# Two helices on a mixed strand-and-loop surface: a design walk-through

The target is a DUF1579 domain-containing protein from Bacteria, and the sequence used here may be only one domain of it. The site is chemically mixed. Part of it is the face of a sheet, where greasy side chains sit among positively charged ones. Beside that lies a loop with acidic and small residues, where much of what a binder can reach is the chain's own backbone. A binder has to cover the greasy patches, answer the charges and satisfy exposed backbone groups, all from the same few turns of helix.

The structures are modelled, and each verdict on binding is a computer's prediction rather than a laboratory measurement. Whether any of these designs really binds is unknown.

Target sequence: MSNPRSFIEGLTASGPAAEYADQLMLYGQFVGDWLAETVEFSADGTVTHSQWDIRFDWVLEGRAIQDLWITPVRNGTEVRWSEPGNRYSTTLRVYDPKIDAWHIIWINPPGGYITRQLARKVGDEIIQLADVDASGSLTRWVYRDITRNSFRWCNERSVDQGKSWRLMQEMRAKRQG

Starting binder, 63 residues: MTKLEKEIEAYKKRVKTLKGVIEILEEEANKSGSQQDKNYVKALKDQLQEYIEILEELLKLSQ

Predicted structure:
């Protein structure tokens, strides 16, 4: 192995680490570029639509997956830091072989959002459970209906200690390229 | 309410909620027999212990 010649060369990797490669593919299967159509469900029944640019890649010698979740989709037009609804976020996903689960941190500098999660495979789904919030509520993000070129992503909230979950937002992603 | 009192109440809620989640998931893990599910529940129990320790320290500060 050689020292990286730059930060970007040192950050990125071309594939999974050999150790735990099969487990790393839980999120490695998403490596590449995606476009998602998103629906948000307001309490008053209003439905809001948006589009997201989503990208996953290997980082840290293939021992982690990092992504970008971007809305509005960038097209050369400036989006100000303070623009409402602006997301240019990243998620770092780190596999923990001691528990066969993933530690996750999502960060969005616009708005100052930071969320820590613990994730695992459940059947054919991936469930990412956030730390309990200050109100005692739970949020989870679930990958459903996963194929090589598509997935459904569900943002769900529980106010009853995980007994029931309300759908707050749904993304339907299609692989690009 | 003071900042300290708000933090104490927030951690009481975190503890209550995480206990509820663990109860559900542990019952499911026991029924399935899945070692991966049991390991996940143990990780949540470790997190619960961290919440409890934080709450105990906050309560000491309020004395």
């Amino acid at each position: 192995m050689s020292n990286p010649r730059s930060f970007i060369e040192g950050l990125t990797a071309s594939g999974p680490a050999a150790e735990y490669a099969d487990q790393l593919m839980l999120y490695g299967q998403f490596v590449g570029d995606w476009l998602a159509e998103t629906v948000e469900f307001s309490a008053d029944g209003t439905v809001t639509h948006s589009q997201w640019d989503i990208r996953f890649d290997w980082v840290l010698e293939g021992r982690a997956i990092q992504d970008l979740w971007i809305t509005p989709v960038r097209n050369g037009t400036e989006v100000r830091w303070s623009e409402p609804g602006n997301r240019y976020s990243t998620t770092l996903r780190v596999y923990d072989p001691k528990i066969d689960a993933w530690h996750i941190i999502w960060i969005n500098p616009p708005g100052g959002y930071i969320t820590r999660q613990l994730a695992r495979k459940v059947g054919d789904e991936i469930i990412q459970l956030a730390d309990v919030d200050a109100s005692g509520s739970l949020t989870r993000w679930v990958y459903r209906d996963i194929t090589r070129n598509s997935f459904r992503w569900c943002n769900e909230r529980s106010v009853d200690q995980g007994k029931s979950w309300r759908l707050m937002q749904e993304m339907r992603a299609k692989r690009q390229g | 309410m003071t900042k300290l009192e708000k933090e104490i109440e927030a951690y009481k809620k975190r503890v209550k909620t995480l206990k509820g989640v663990i109860e559900i998931l542990e019952e499911e893990a026991n029924k399935s027999g899945s070692q991966q599910d049991k390991n996940y529940v143990k990780a949540l129990k470790d997190q619960l212990q961290e919440y409890i320790e934080i709450l105990e320290e906050l309560l000491k500060l309020s004395q």

Two of the binder's helices meet the target. On helix 1, A10, K13, R14 and T17 line up along the target loop from V132 to G136, while V21 touches the target's L138 and I24 rests against its K163. On helix 2, Q36, D37, N39 and Y40 cover the target's strand residues L118 and R120 and the nearby I99 and D100, with Q47 and Y51 reaching the loop at D131 and V132. Each design below is compared with the running best, which at first is this starting binder.

1. G20→N + I24→D, both on helix 1. This design is predicted to be harmless, ranking about level with the running best, which stays as it was. Glycine at 20 hardly meets the target's Q161; asparagine touches it and hydrogen-bonds to it. At 24, isoleucine lies against the target's K163, and aspartate forms a salt bridge with that lysine instead. Elsewhere, the binder's L44 now contacts L118 and its E50 pairs with R116. On paper these are all additions, and the contacts don't explain why they bring no predicted gain.

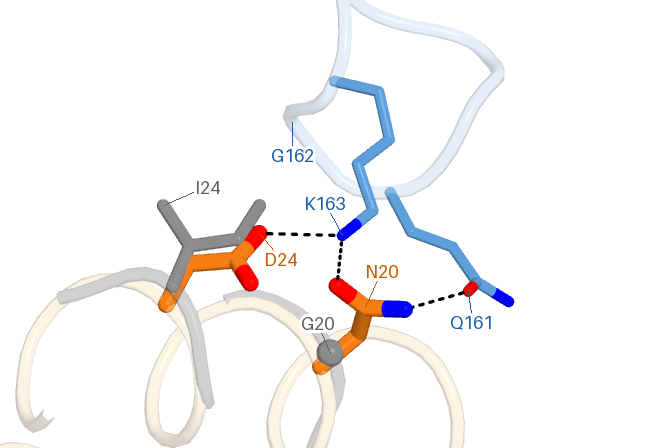
The binder's I24→D and G20→N swaps in close-up, with the old side chains in gray, the new ones in orange and the target's Q161, G162 and K163 in blue. Here and below, any dashes link polar atoms that lie close in one sampled model; only those that persist from model to model count as bonds in the text.

2. R14→I + L44→M, one swap on each helix. The pair ranks far lower than the running best and is not carried forward. R14 sits over the target loop, where its side chain hydrogen-bonds to the backbone of V132 and lies against V132 and A134. Isoleucine keeps both of those neighbours but has no polar group to offer the backbone. M44, like the leucine before it, makes only light contact with the strands. L18 gains a contact with V132 and Y40 gains one with A101, without rescuing the prediction. The lost hydrogen bond is a likely cause, though the two swaps were not tested apart.

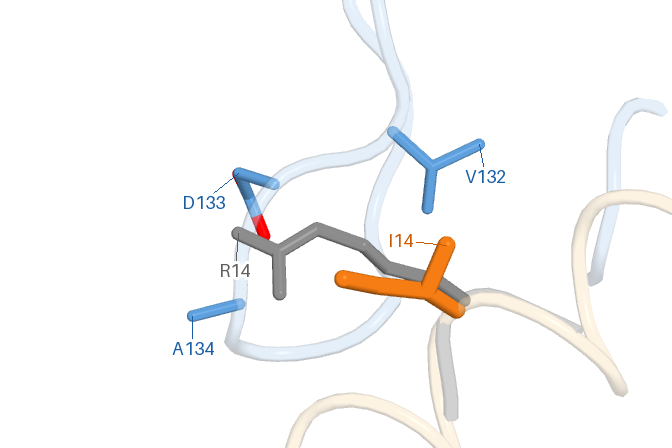
Close-up of the binder's R14→I swap beside the target's V132, D133 and A134.

3. A43→M, on helix 2. It is predicted to be harmful, so the running best does not change. The small alanine only grazes the target's I99 and L118, whereas methionine presses firmly against both. Around it, though, the contacts rearrange. D37 loses its salt bridge with R120, Q36 trades its hydrogen bond to D100 for one to the backbone of P97, and I24 leaves K163. N39 picks up a hydrogen bond to the backbone of K98, and Y40 a contact with I99. Methionine's extra bulk probably disturbs neighbours that were already well placed.

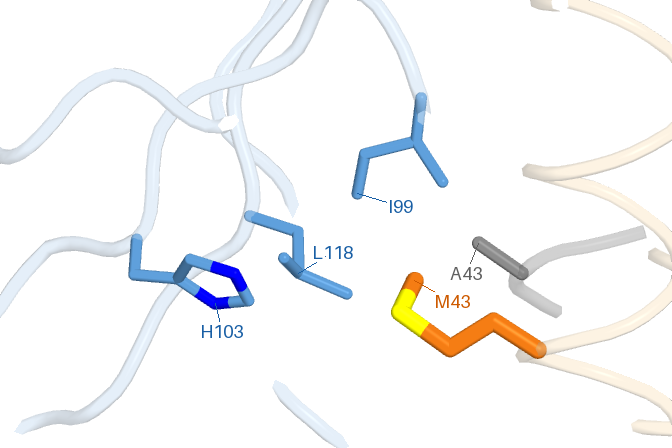
Close-up of the binder's A43→M swap with the target's I99, H103 and L118.

4. T17→Q, in the middle of helix 1's contact face. This design ranks lower, and the running best stands. Threonine touches the target's V132, G136, L138 and Q161, and its side chain hydrogen-bonds to the backbone of G136. Glutamine keeps L138 and Q161 but gives up V132 and G136, hydrogen-bonding instead to the backbone of V159 and Q161. Nearby, K16 gains contact with Q161, I24 gains G162, and V21 forms a backbone-to-backbone hydrogen bond with Q161, while K13 loses S135. The longer side chain seems a poor fit for a spot that suits a compact one.

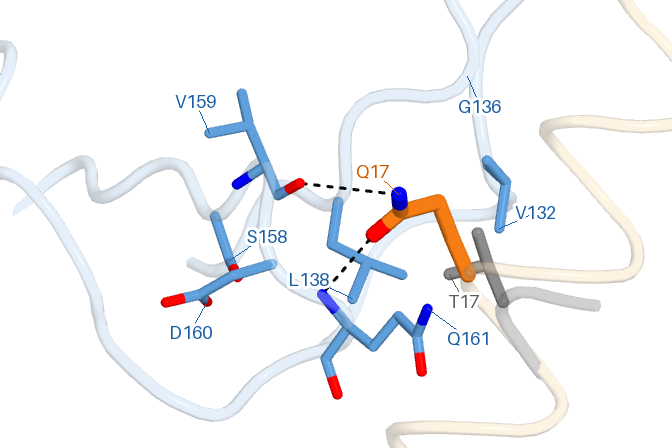
Close-up of the binder's T17→Q swap among the target's V132, G136, L138, S158, V159, D160 and Q161.

5. T17→Q + V21→T, one helical turn apart on helix 1. Together they are predicted to be strongly harmful, and the running best is kept. V21 normally rests on the target's L138, a greasy contact next to the one T17 makes. With both residues changed, the model no longer settles on a trustworthy placement, so no new contacts can be read. T17→Q alone carried a smaller predicted loss, which suggests that V21→T adds harm of its own, perhaps because threonine is more polar than valine beside a leucine.

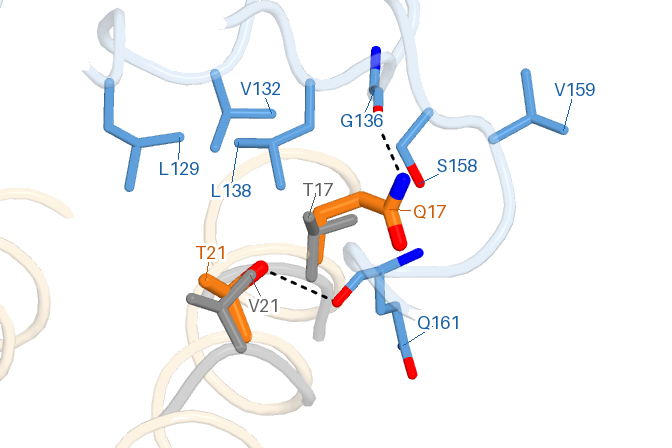
Close-up of the binder's T17→Q and V21→T swaps with the target's L129, V132, G136, L138, S158, V159 and Q161.

6. K13→Y, on helix 1 near the tip of the target loop. The prediction drops a long way, and this design is set aside. Lysine touches the target's S135, and so does tyrosine, so the listed contacts do not account for the fall. One possibility is that a rigid aromatic ring suits this place less well than a flexible, charged chain.

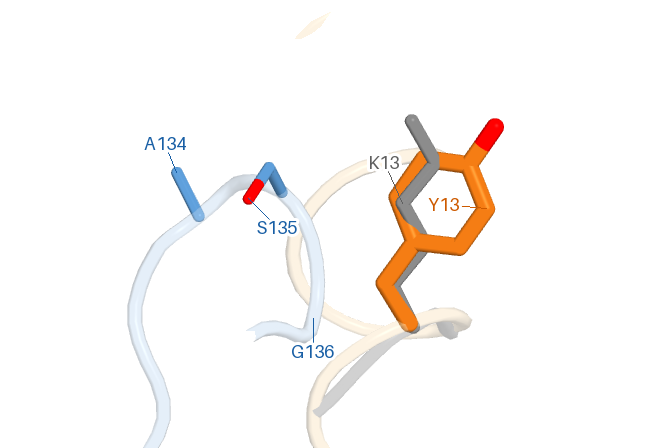
Close-up of the binder's K13→Y swap near the target's A134, S135 and G136.

7. Y40→H, at the centre of helix 2's contact with the strands. It ranks far below the running best, which remains in place. Tyrosine touches the target's L118 and R120 and hydrogen-bonds to the backbone of L118. Histidine still meets both residues, but its hydrogen bond goes to R120 instead, and the binder as a whole shifts on the target. A smaller, more polar ring probably covers this partly greasy patch less well.

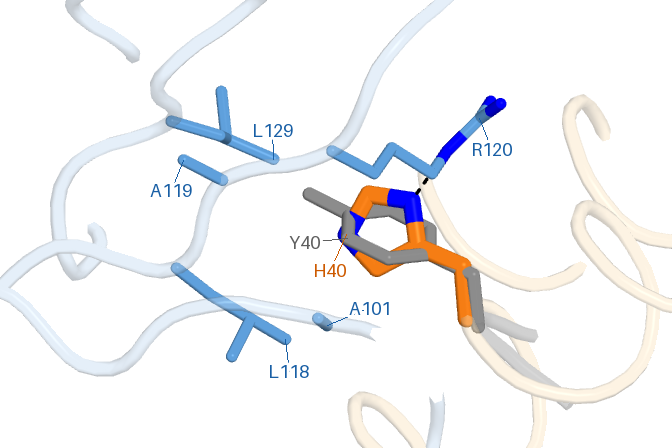
Close-up of the binder's Y40→H swap over the target's A101, L118, A119, R120 and L129.

8. K16→R + Q47→K, one on each helix. The expected effect is close to nil, so the running best carries on unchanged. At 16, both side chains make only slight contact with the target's Q161. At 47, glutamine's hydrogen bond to D131 becomes a salt bridge from lysine to the same residue, but the new positive charge also sits near the target's R116. That repulsion may offset the attraction.

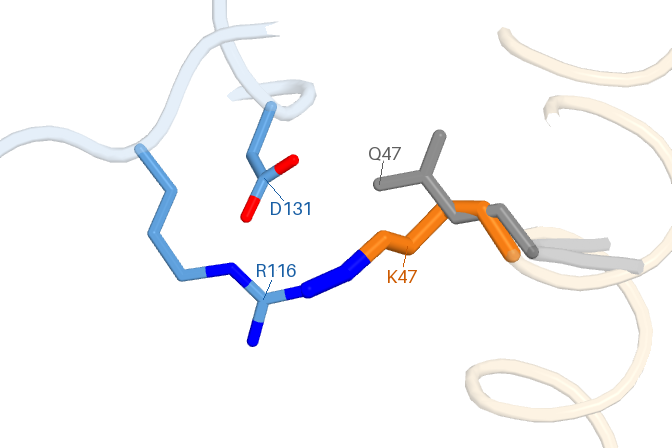
Close-up of the binder's Q47→K swap between the target's R116 and D131.

9. Y40→W, back at the centre of helix 2. This swap is predicted to be helpful, and the design becomes the running best. Tyrosine's hydrogen bond to the backbone of L118 is gone, but tryptophan spreads over A101, L118, A119, R120 and L129, where tyrosine touched only L118 and R120. V21 also reaches Q161, E50 forms a salt bridge with R116, and Q36 leaves D100 to hydrogen-bond to the backbone of K121. The larger aromatic surface likely more than repays the lost hydrogen bond.

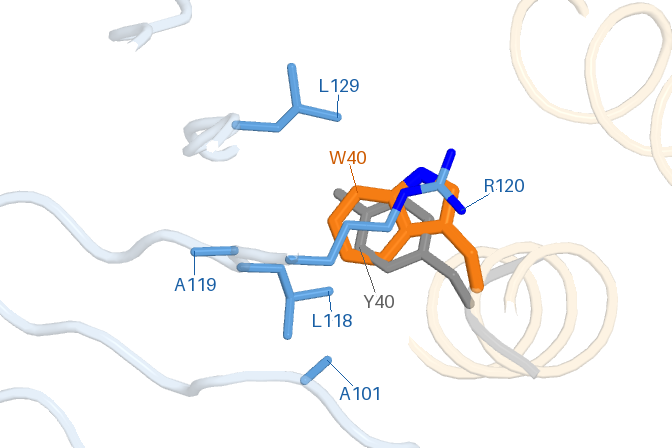
Close-up of the binder's Y40→W swap over the target's A101, L118, A119, R120 and L129.

10. K13→R + Q47→I, added to the design carrying W40. The pair ranks higher again and becomes the running best. Arginine at 13 still touches the target's S135 and now hydrogen-bonds to the backbone of A134, which the lysine did not do. Isoleucine at 47 gives up the hydrogen bond to D131 and meets R116, L118 and D131 only lightly. Arginine's new hydrogen bond is the more visible gain, but the swaps came together, so neither can be given the credit.

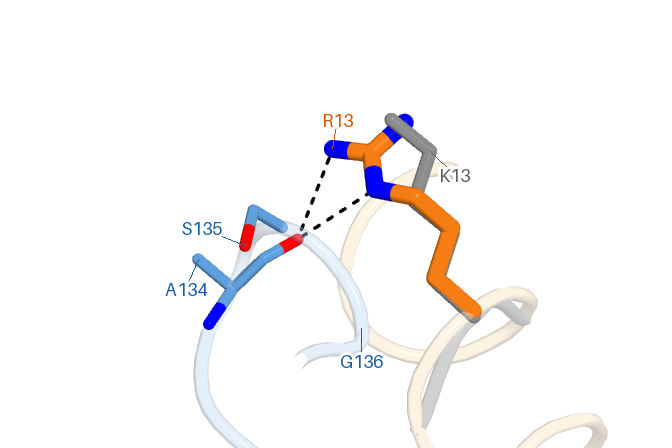
Close-up of the binder's K13→R swap with the target's A134, S135 and G136.

11. K16→E + T17→S, neighbours on helix 1. Predicted binding gets worse, and the running best holds its place. E16 makes only slight contact with Q161, as K16 did. S17 keeps the hydrogen bond to the backbone of G136 and the contacts with V132 and G136, but no longer reaches L138 or Q161. Farther away, V21 loses Q161, W40 loses L129 and Y51 loses its close contact with D131, while I24 gains G162 and L44 gains L129. Serine lacks threonine's methyl group, which may explain the shorter reach at 17, though the share of each swap is unknown.

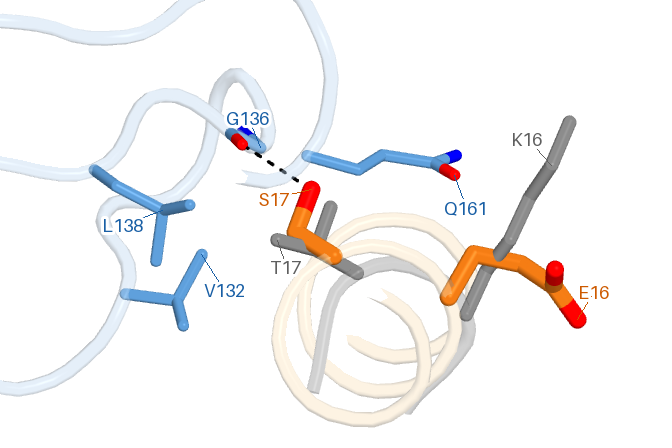
Close-up of the binder's T17→S and K16→E swaps with the target's V132, G136, L138 and Q161.

12. R14→K + D37→I, one on each helix. The design is predicted to be harmful, and the running best is retained. In the running best, R14 hydrogen-bonds to the backbone of V132 and touches V132, D133 and A134. Lysine keeps the hydrogen bond and the first two neighbours but loses A134. At 37, aspartate's salt bridge with the target's R120 disappears, since isoleucine carries no charge and only brushes that arginine. Y51 also loses its close contact with D131. The missing salt bridge is a plausible part of the cost, but the pair does not show how much belongs to each swap.

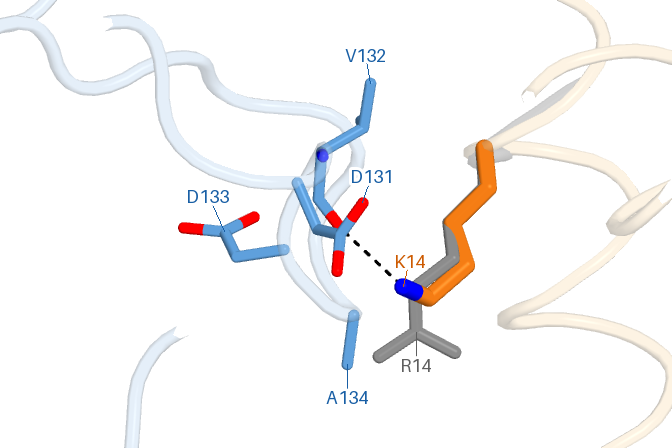
Close-up of the binder's R14→K swap by the target's D131, V132, D133 and A134.

13. R14→Y, alone on helix 1. The predicted loss is large, and the running best stays. Arginine's hydrogen bond to the backbone of V132 and its contacts with V132, D133 and A134 have no readable replacement, because the model gives no reliable placement for the tyrosine version. The bulky ring may simply not fit where arginine's slimmer chain does.

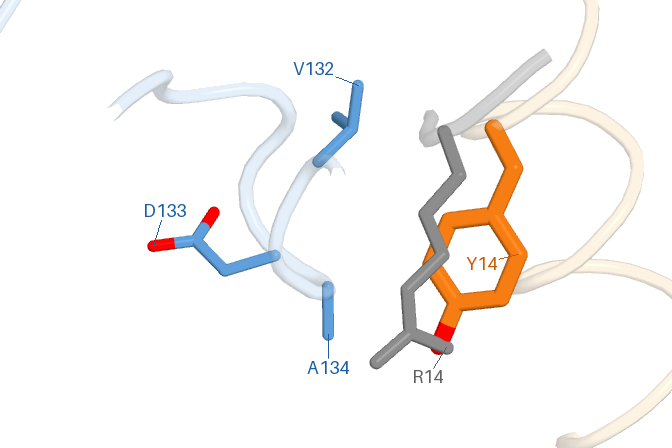
Close-up of the binder's R14→Y swap by the target's V132, D133 and A134.

14. R14→V + Y51→I, on facing helices that both reach the target loop. This combination ranks far lower and goes no further. Y51 touches D131 and V132 and hydrogen-bonds both to D131 and to the backbone of V132, close to where R14 makes its own backbone hydrogen bond. Valine and isoleucine can make none of these side-chain hydrogen bonds, which probably weighs heavily. The model finds no dependable placement, and the two losses cannot be separated.

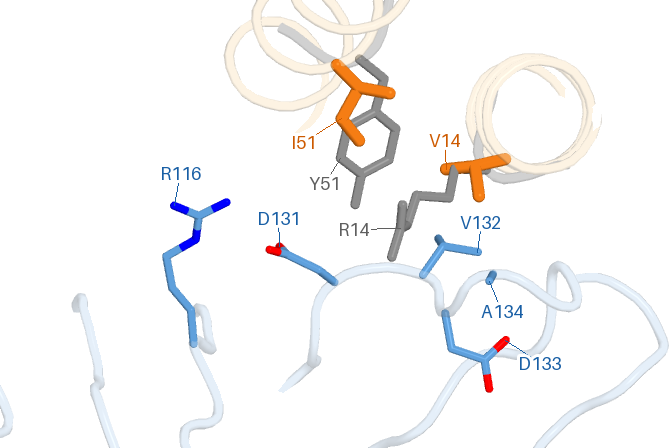
Close-up of the binder's R14→V and Y51→I swaps around the target's R116, D131, V132, D133 and A134.

15. R13→W, at the position that now holds arginine. The swap is predicted to be severely harmful, leaving the running best untouched. R13 hydrogen-bonds to the backbone of A134 and touches S135; with tryptophan, the predicted placement is too uncertain to read contacts from. As with tyrosine here earlier, a large ring in place of a flexible, charged chain appears unsuited to this edge of the loop.

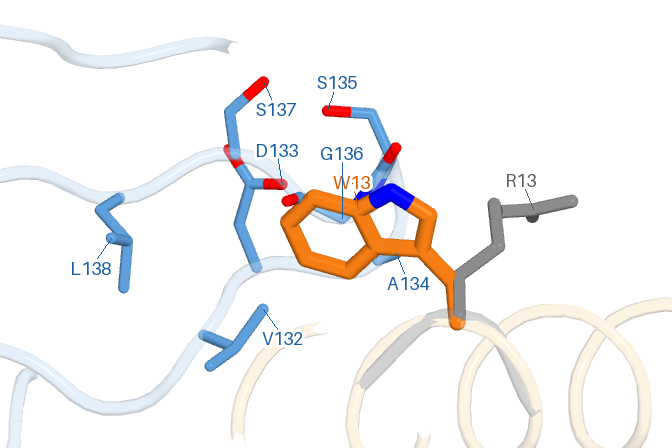
The binder's R13→W swap, laid onto the earlier design's pose, with the target's V132, D133, A134, S135, G136, S137 and L138.

16. R14→Y + N39→T, one on each helix. Again the prediction falls steeply, and the running best is kept. N39 rests against the target's I99 before the change, but no steady arrangement emerges afterwards for either residue. R14→Y alone was already predicted to cost a great deal, so it may account for most of this loss, and the effect of N39→T stays hidden.

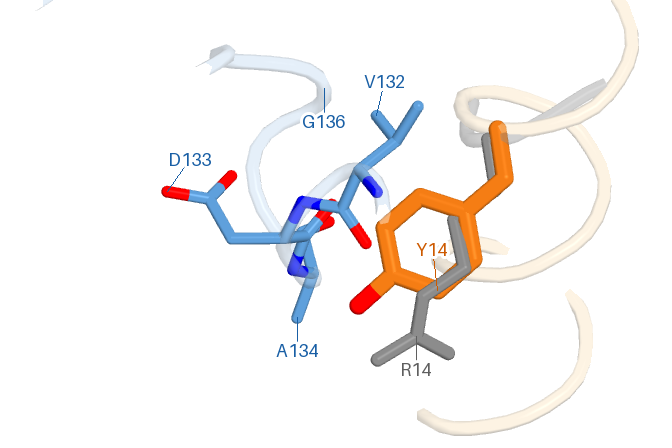
The binder's R14→Y swap, laid onto the earlier design's pose, with the target's V132, D133, A134 and G136.

17. E26→Q, near the end of helix 1. It comes out about even, a harmless change by prediction, and the running best is not replaced. Neither glutamate nor glutamine holds a steady contact with the target. With no partner in reach, removing the negative charge probably has little to act on.

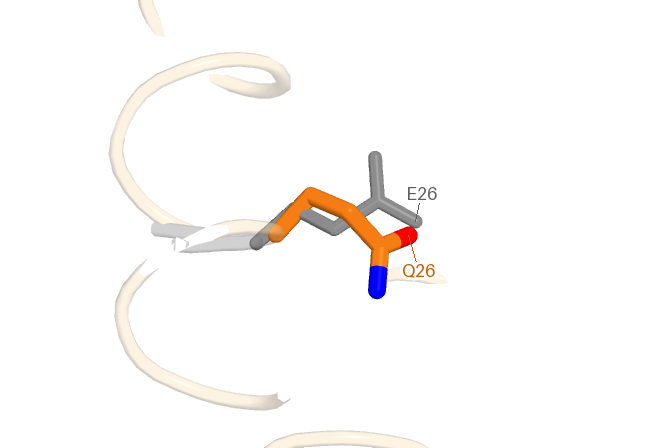
Close-up of the binder's E26→Q swap, where no target residue is close enough to be drawn.

The overall best is therefore the design from paragraph 10, which carries Y40→W, K13→R and Q47→I and is predicted to bind better than the starting binder.

Final binder: MTKLEKEIEAYKRRVKTLKGVIEILEEEANKSGSQQDKNWVKALKDILQEYIEILEELLKLSQ

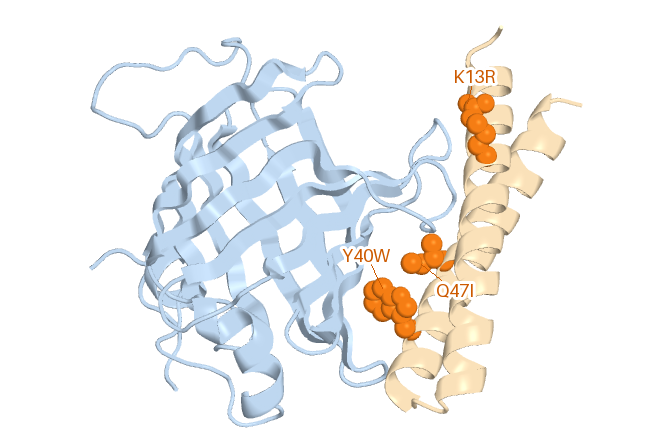
The whole final complex, with the target in pale blue, the binder in pale orange and the side chains that differ from the start shown as orange spheres.

What does this target want from a binder? On the strands, the predictions favor a broad aromatic side chain at position 40, lying over A101, L118, A119, R120 and L129. Tryptophan ranks above tyrosine, and histidine falls far below it. Nearby, D37 supplies a negative charge for the target's R120. Keeping it looks sensible, although its removal was tested only alongside R14→K. Alanine at 43 is better left small than enlarged to methionine.

Along the loop from V132 to G136, the predictions favor side chains that can hydrogen-bond to the target's backbone. Position 14 wants arginine: tyrosine alone is predicted to be very costly, the designs with isoleucine or valine also fall far, and the one with lysine falls less, though those three each came with a second swap. Position 13 suits a long, positively charged chain, with arginine perhaps better than lysine, and large aromatic rings there are best avoided. Position 17 favors threonine, small enough to fit yet able to touch L138 and hydrogen-bond to G136. Glutamine ranks lower, as does serine in a paired design. Y51 appears worth keeping for its hydrogen bonds, and V21 for its greasy contact with L138, but each was changed only in company.

Other positions look more forgiving. Lysine at 47 was harmless in its pair, and isoleucine there belongs to the best design, so the hydrogen bond from glutamine to D131 seems dispensable. Swaps at 20, 24 and 26 changed little, even when they added polar contacts. The general lesson the predictions favor is to protect the backbone hydrogen bonds along the loop, spread a wide aromatic surface over the strands, and be wary of bulk where a small or flexible side chain already fits.